# Designing a minibinder for CbiX

The target is the cobalamin biosynthesis protein CbiX from Oceanospirillum.

Target sequence: MQQQKKVLVLLAHGSRDPRWQEPFHQLTQQITESQNNPVYLAFMELCSPSLEEVVAQVDSQQYQQLEIIPLFFSAGRHLRHDVPQQIEELARKYPQLSIHLQGPIGLHPKMTQTLTELIQDM

Starting binder sequence: SSFEEFLEKLSEDEELGMEYAERVVEKSRGKISKQILKVLLSMMLDSIDDKNSPAYRVLKKVFEKLMDQ

The two are predicted to dock like this:
Amino acid sequence: MQQQKKVLVLLAHGSRDPRWQEPFHQLTQQITESQNNPVYLAFMELCSPSLEEVVAQVDSQQYQQLEIIPLFFSAGRHLRHDVPQQIEELARKYPQLSIHLQGPIGLHPKMTQTLTELIQDM
Amino acid sequence: SSFEEFLEKLSEDEELGMEYAERVVEKSRGKISKQILKVLLSMMLDSIDDKNSPAYRVLKKVFEKLMDQ
Repeated sequence: MQQQKKVLVLLAHGSRDPRWQEPFHQLTQQITESQNNPVYLAFMELCSPSLEEVVAQVDSQQYQQLEIIPLFFSAGRHLRHDVPQQIEELARKYPQLSIHLQGPIGLHPKMTQTLTELIQDM
Repeated sequence: SSFEEFLEKLSEDEELGMEYAERVVEKSRGKISKQILKVLLSMMLDSIDDKNSPAYRVLKKVFEKLMDQ
């Protein structure tokens, strides 16, 4: 197909403990199976692959659009400062990629609704 | 927010927070998969800055218990 291809990158914090990493790997697989865009998992720190490693891989495969989906409940210091700064550096290094950072998925209305439904009768 | 409200309920007494968190986990059965619940707990833990807070300790214990099942 001749249209621009988009890549989804799930961004998690990272952990040295494989038990903490595994749910994110399985989520990545589930999302990949549920839609047509390629999906990668990146970690901010402490384990591989890093965001830079994933972006380099995406660039080598000639994709042009990259959507970063932070798997967090709040913006915090990382999403207000560290990640945007890193993205600016990556955009300069890979000028053919259009990199877009979405807000944290935990602030999505559907996530808020799910939490409300779980706690409202407690 | 609903996440902040949830954390407040976990924060006062670790034993009561533990009891509350376990009831939320039990209520989640049949609504979300165990795998998605593990992702949600990991996301909550990543979002808490104070790793010594009662809320963090409660959620970490719940997460480890689910991983052992």

All structures and outcomes here come from computer prediction, and none is measured in an experiment.

## E5V and K38P

What happens when two charged binder residues become valine and proline? The pair is predicted to be neutral, so the starting design remains the reference. Val5 inherits Glu5's contact with target Ile119, and Pro38 sits against target Pro23 as Lys38 did. Neither contact appears to need a charge.

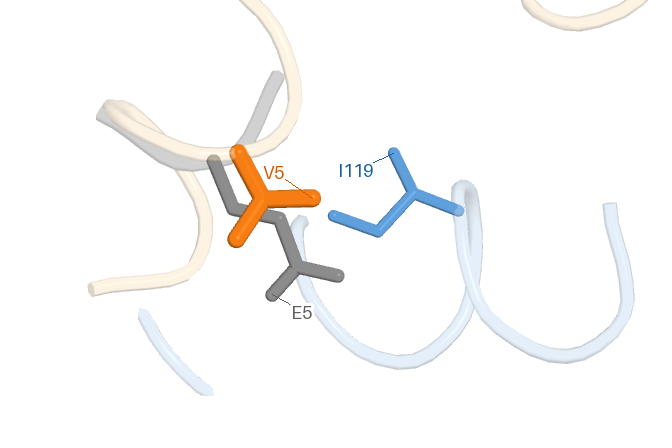
E5V beside target Ile119, with the old side chain in gray, the new one in orange and target residues in blue. Throughout, dashed lines are the polar contacts of just the one model drawn; the text goes by what most predictions agree on, which may be fewer bonds.

## K27R and S47T

Do these conservative replacements matter? The prediction is essentially unchanged, and neither is kept. Arg27 gives up lysine's salt bridge to target Asp121 and shifts its backbone hydrogen bonds from target Glu117 and Leu118 to Leu118 and Gln120. Thr47 hydrogen-bonds to the backbone of target Phe73, which Ser47 only grazed. Gains and losses may cancel.

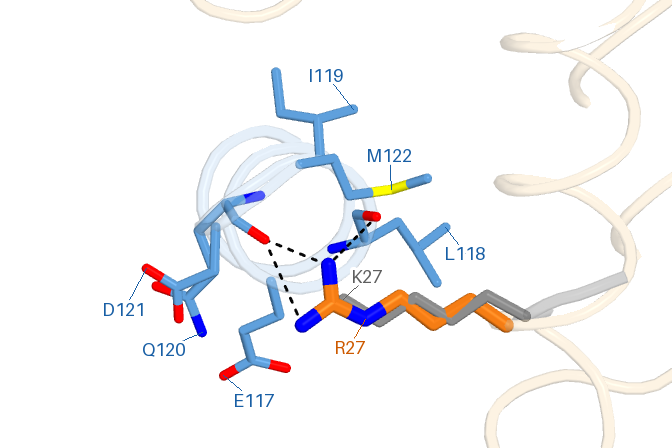
K27R with target residues Glu117 through Met122.

## S2Q and M44Y

How do larger side chains fare in helices 1 and 3? This variant comes out behind in the prediction and is dropped. Gln2 touches target Thr116 but loses serine's hydrogen bond to it and the contact with target Leu115. Tyr44, like methionine, meets target Phe73. Binder Glu5 also leaves target Ile119, and binder Lys27 loses its backbone hydrogen bonds. Either replacement could be responsible.

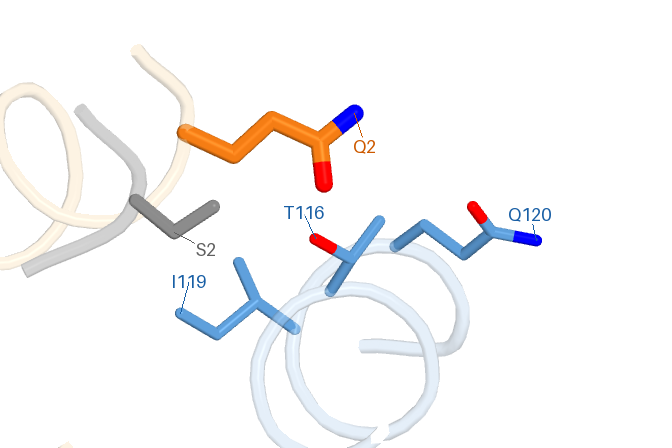
S2Q near target Thr116, Ile119 and Gln120, with the old binder overlaid on the new pose.

## Y20M and D68N

What if helix 2 loses a ring and helix 4 a charge? The change is predicted to be neutral, and the reference stands. Met20 takes over tyrosine's contact with target Met122, suggesting that a ring is optional there. Neither Asp68 nor Asn68 engages the target consistently.

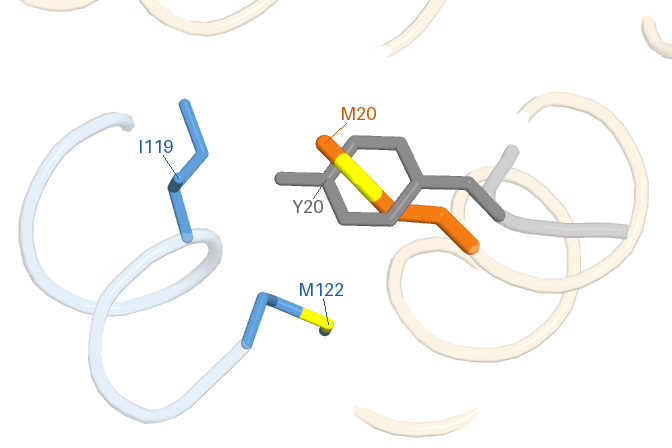
Y20M with target Ile119 and Met122.

## F6V

Does binder position 6 need phenylalanine? Valine comes out level in the prediction and is not adopted. It still reaches target Ile119, so a small hydrophobic side chain seems sufficient.

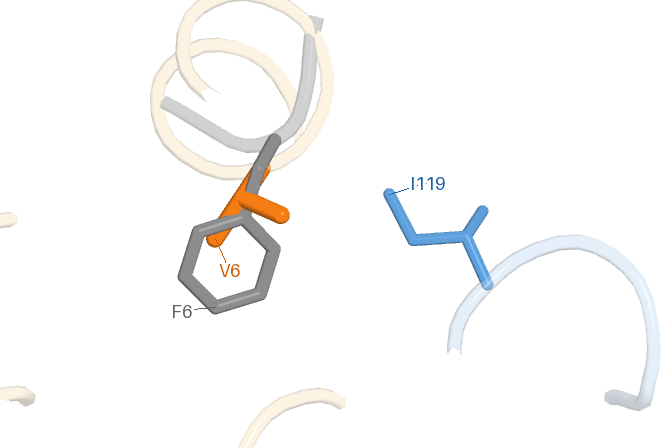
F6V beside target Ile119.

## M43E and M44H

Can polar residues stand in for the adjacent methionines of helix 3? The pair is predicted to be strongly deleterious and is discarded. Binder Met43 lies among target Phe24, Leu71, Phe72 and Phe73, with Met44 also against Phe73. The variant has no reliable pose, so its contacts are unknown. Burying glutamate in such an oily patch would plausibly be costly, though histidine may contribute too.

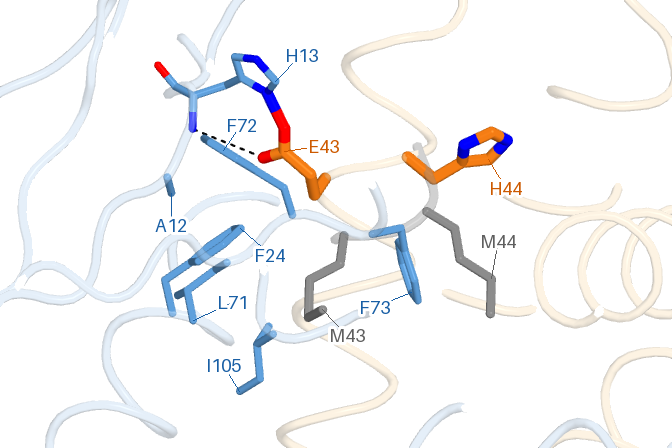
M43E and M44H with nearby target residues, including His13, Phe24, Leu71, Phe72 and Phe73.

## S2P

What does proline do near the binder's N-terminus? It comes out ahead in the prediction and becomes the reference. Ser2 touched target Leu115 and hydrogen-bonded to Thr116, whereas Pro2 rests against target Thr112, Leu115 and Thr116. Broader packing apparently outweighs the lost bond, and proline generally suits the start of a helix.

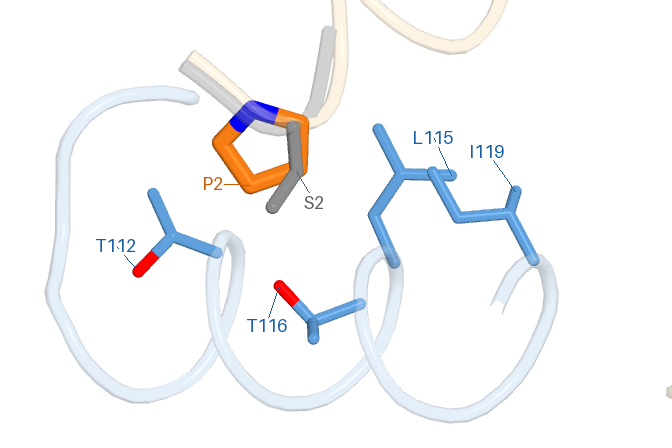
S2P with target Thr112, Leu115, Thr116 and Ile119.

## Q35A and K38L

How does a less polar helix 3 fare? The pair is predicted to be beneficial, and both replacements join the reference. Ala35 keeps glutamine's contact with target Gln26 but loses its hydrogen bond to Gln30. Leu38 replaces lysine against target Pro23, perhaps a better match for that nonpolar ring. Both new residues also favor helices. Some contacts with target Phe24, Phe72 and Phe73 disappear, so the contacts alone do not explain the gain, and neither replacement can take sole credit.

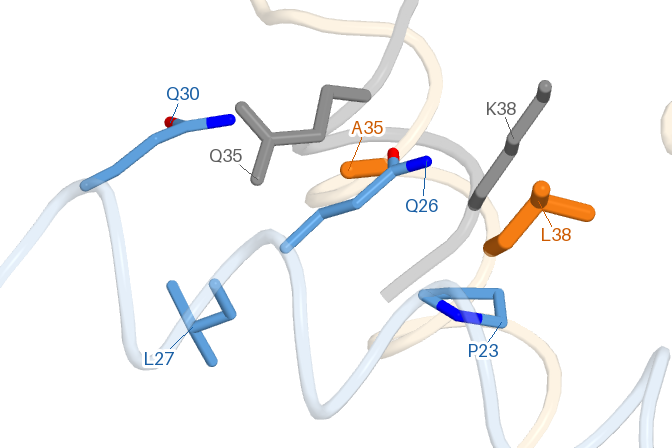
Q35A and K38L with target Pro23, Gln26, Leu27 and Gln30.

## F63H

Can histidine replace phenylalanine in helix 4? The predicted effect is neutral, so Phe63 stays. Either ring lies against target Trp20, which apparently accepts a more polar partner. Elsewhere, binder Lys27 and Lys31 gain polar links to target Asp121 without a net benefit.

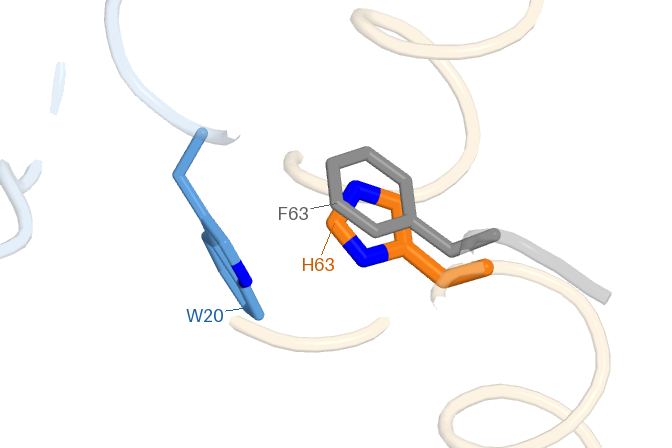
F63H beside target Trp20.

## K31G and L38S

What follows from shrinking these two side chains? The variant falls far behind in the prediction and is set aside. Gly31 loses lysine's faint contact with target Leu118, while Ser38 still touches target Pro23. Serine offers less nonpolar surface than leucine, and glycine may loosen helix 2, but the two effects cannot be separated.

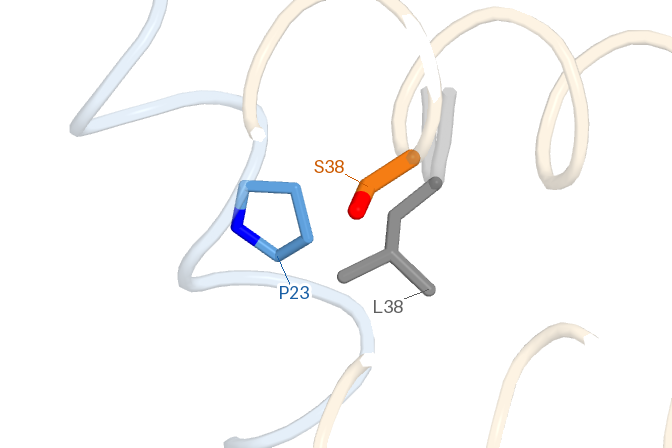
L38S beside target Pro23.

## F6L and S28V

Do aliphatic residues help at binder positions 6 and 28? Together they are predicted to be neutral and are not retained. Leu6 only brushes target Ile119, which phenylalanine contacted more fully. Val28 meets target Leu118 just as serine did.

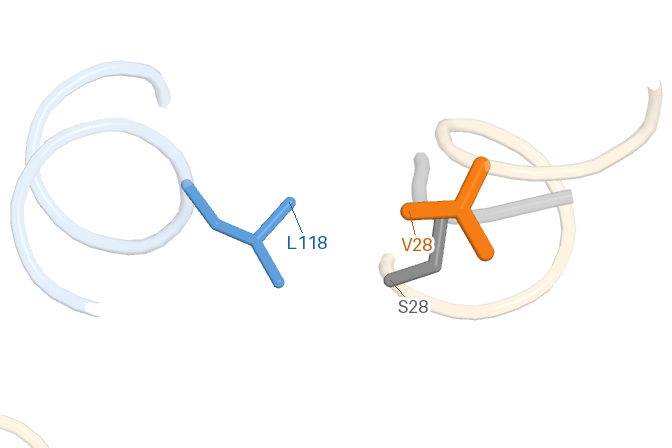
S28V beside target Leu118.

## K31R

Does arginine's longer reach make a difference? It ties with the reference in the prediction, so Lys31 remains. Arg31 turns a marginal contact with target Leu118 into a fuller one, but extra contact here brings no evident benefit.

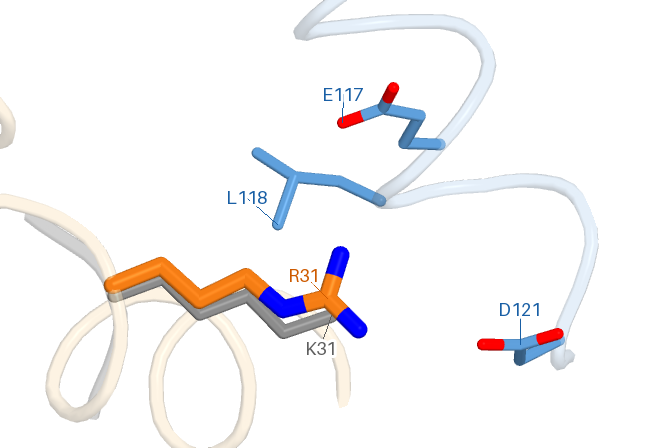
K31R with target Glu117, Leu118 and Asp121.

## I36Y and M43Y

How does helix 3 take two tyrosines? They are predicted to be strongly deleterious and are left behind. In the reference, binder Ile36 grazes target Leu27 and Gln30, and Met43 nestles against target Leu71, Phe72 and Phe73. The variant cannot be placed with confidence. A rigid ring may not fit where flexible methionine does, although crowding at position 36 is also possible.

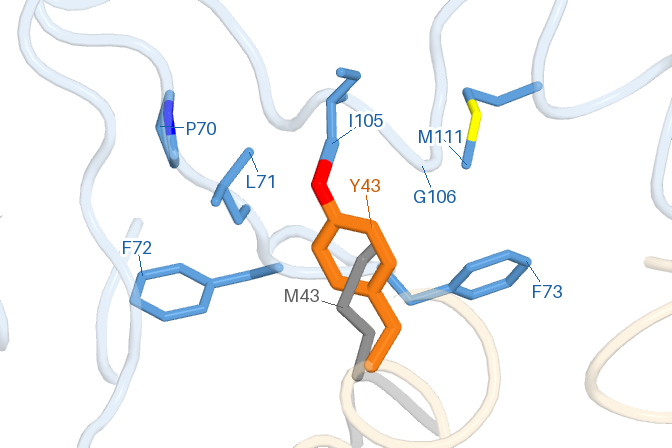
M43Y with target residues including Leu71, Phe72, Phe73, Ile105 and Met111.

## I36T

What about threonine alone at binder position 36? This replacement comes out ahead in the prediction and enters the reference. Like isoleucine, it only skims target Leu27 and Gln30, so the contacts do not explain the gain. A smaller, more polar residue may suit this edge of the interface.

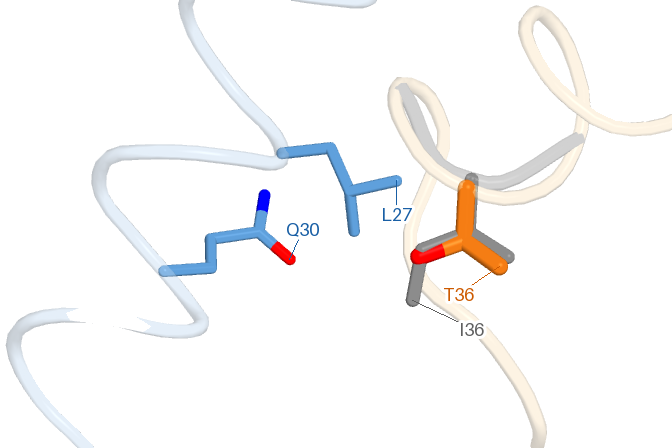
I36T with target Leu27 and Gln30.

## P2A and V39I

How do two modest nonpolar swaps perform? The variant comes out far behind in the prediction, and the reference holds. Ala2 keeps target Leu115 and Thr116 but loses proline's contact with Thr112. Ile39 has valine's partners, target Pro23, Phe24 and Leu27, while binder Ser33 loses its hydrogen bond to target Gln30. Removing the favorable proline probably costs something, and isoleucine may crowd its site.

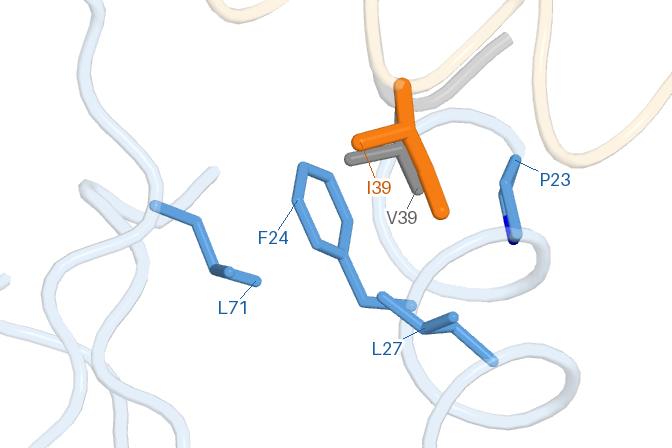
V39I with target Pro23, Phe24, Leu27 and Leu71.

## L40I and F63Y

Do a shifted branch and an added hydroxyl matter? The pair is predicted to be neutral and is not carried forward. Ile40 contacts target Phe73 where leucine contacted Met111, and Tyr63 stays against target Trp20 as phenylalanine did. Binder Asp46 loses its hydrogen bond to target His13 with no evident net penalty.

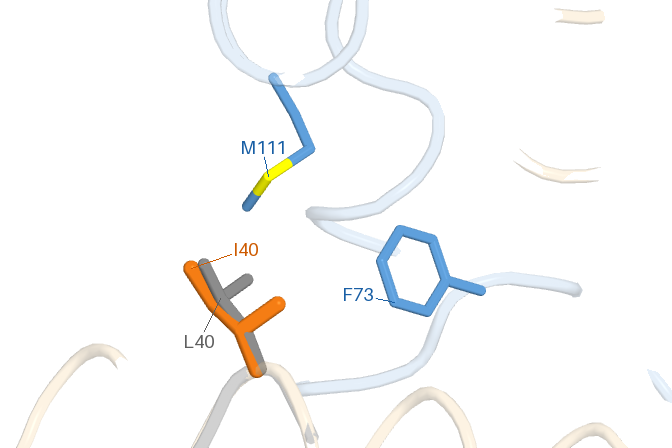
L40I with target Phe73 and Met111.

## F3L and S28A

What do leucine and alanine bring to helices 1 and 2? The pair is predicted to be beneficial and forms the new reference. Leu3 keeps phenylalanine's contact with target Phe73, Ala28 keeps serine's with target Leu118, and binder Pro2 slips off target Thr116. No new contact accounts for the gain. Better fit or greater helix propensity could, at either position.

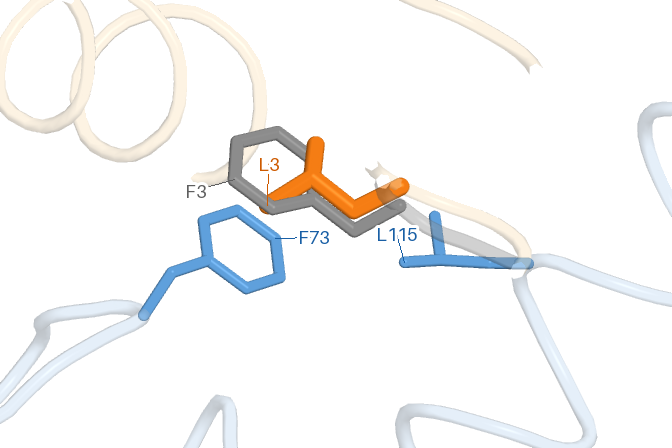
F3L with target Phe73 and Leu115.

## The resulting design

The best design carries S2P, F3L, S28A, Q35A, I36T and K38L. It comes out far ahead of the start in the prediction, with a confidently modelled interface.

Final binder sequence: SPLEEFLEKLSEDEELGMEYAERVVEKARGKISKATLLVLLSMMLDSIDDKNSPAYRVLKKVFEKLMDQ

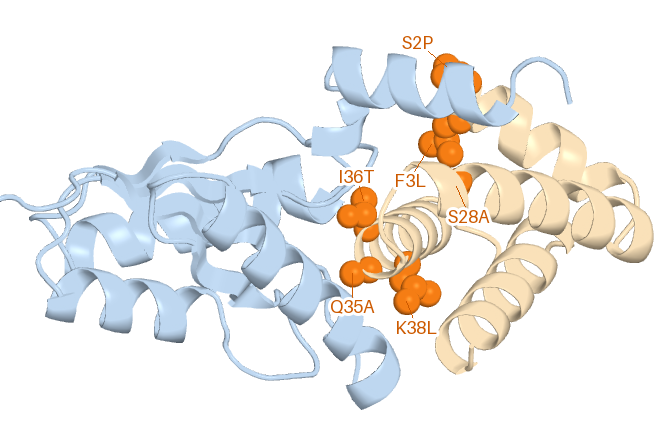
The final complex, with the target in pale blue, the binder in pale orange and side chains that differ from the start as orange spheres.

## What CbiX wants from a binder

The predictions favor a largely nonpolar face on binder helix 3. Val39 meets target Pro23, Phe24 and Leu27, Met43 meets target Leu71, Phe72 and Phe73, and Met44 also covers Phe73. Beside this core, they favor a small polar threonine at binder position 36, and Ala35 together with Leu38.

Along the target's C-terminal helix, they favor binder Pro2 against target Thr112 and Leu115. They also favor the pairing of binder Leu3, on target Phe73, with Ala28, on target Leu118. Binder position 6 accepts several hydrophobic residues, position 63 accepts different aromatic rings against target Trp20, and positions 27 and 31 tolerate lysine or arginine.

The predictions disfavor polar replacements of the methionine pair, tyrosines at 36 and 43, Gly31 with Ser38, Ala2 with Ile39 and, less sharply, Gln2 with Tyr44. Each warning rests on a double replacement, so it applies most securely to the combination.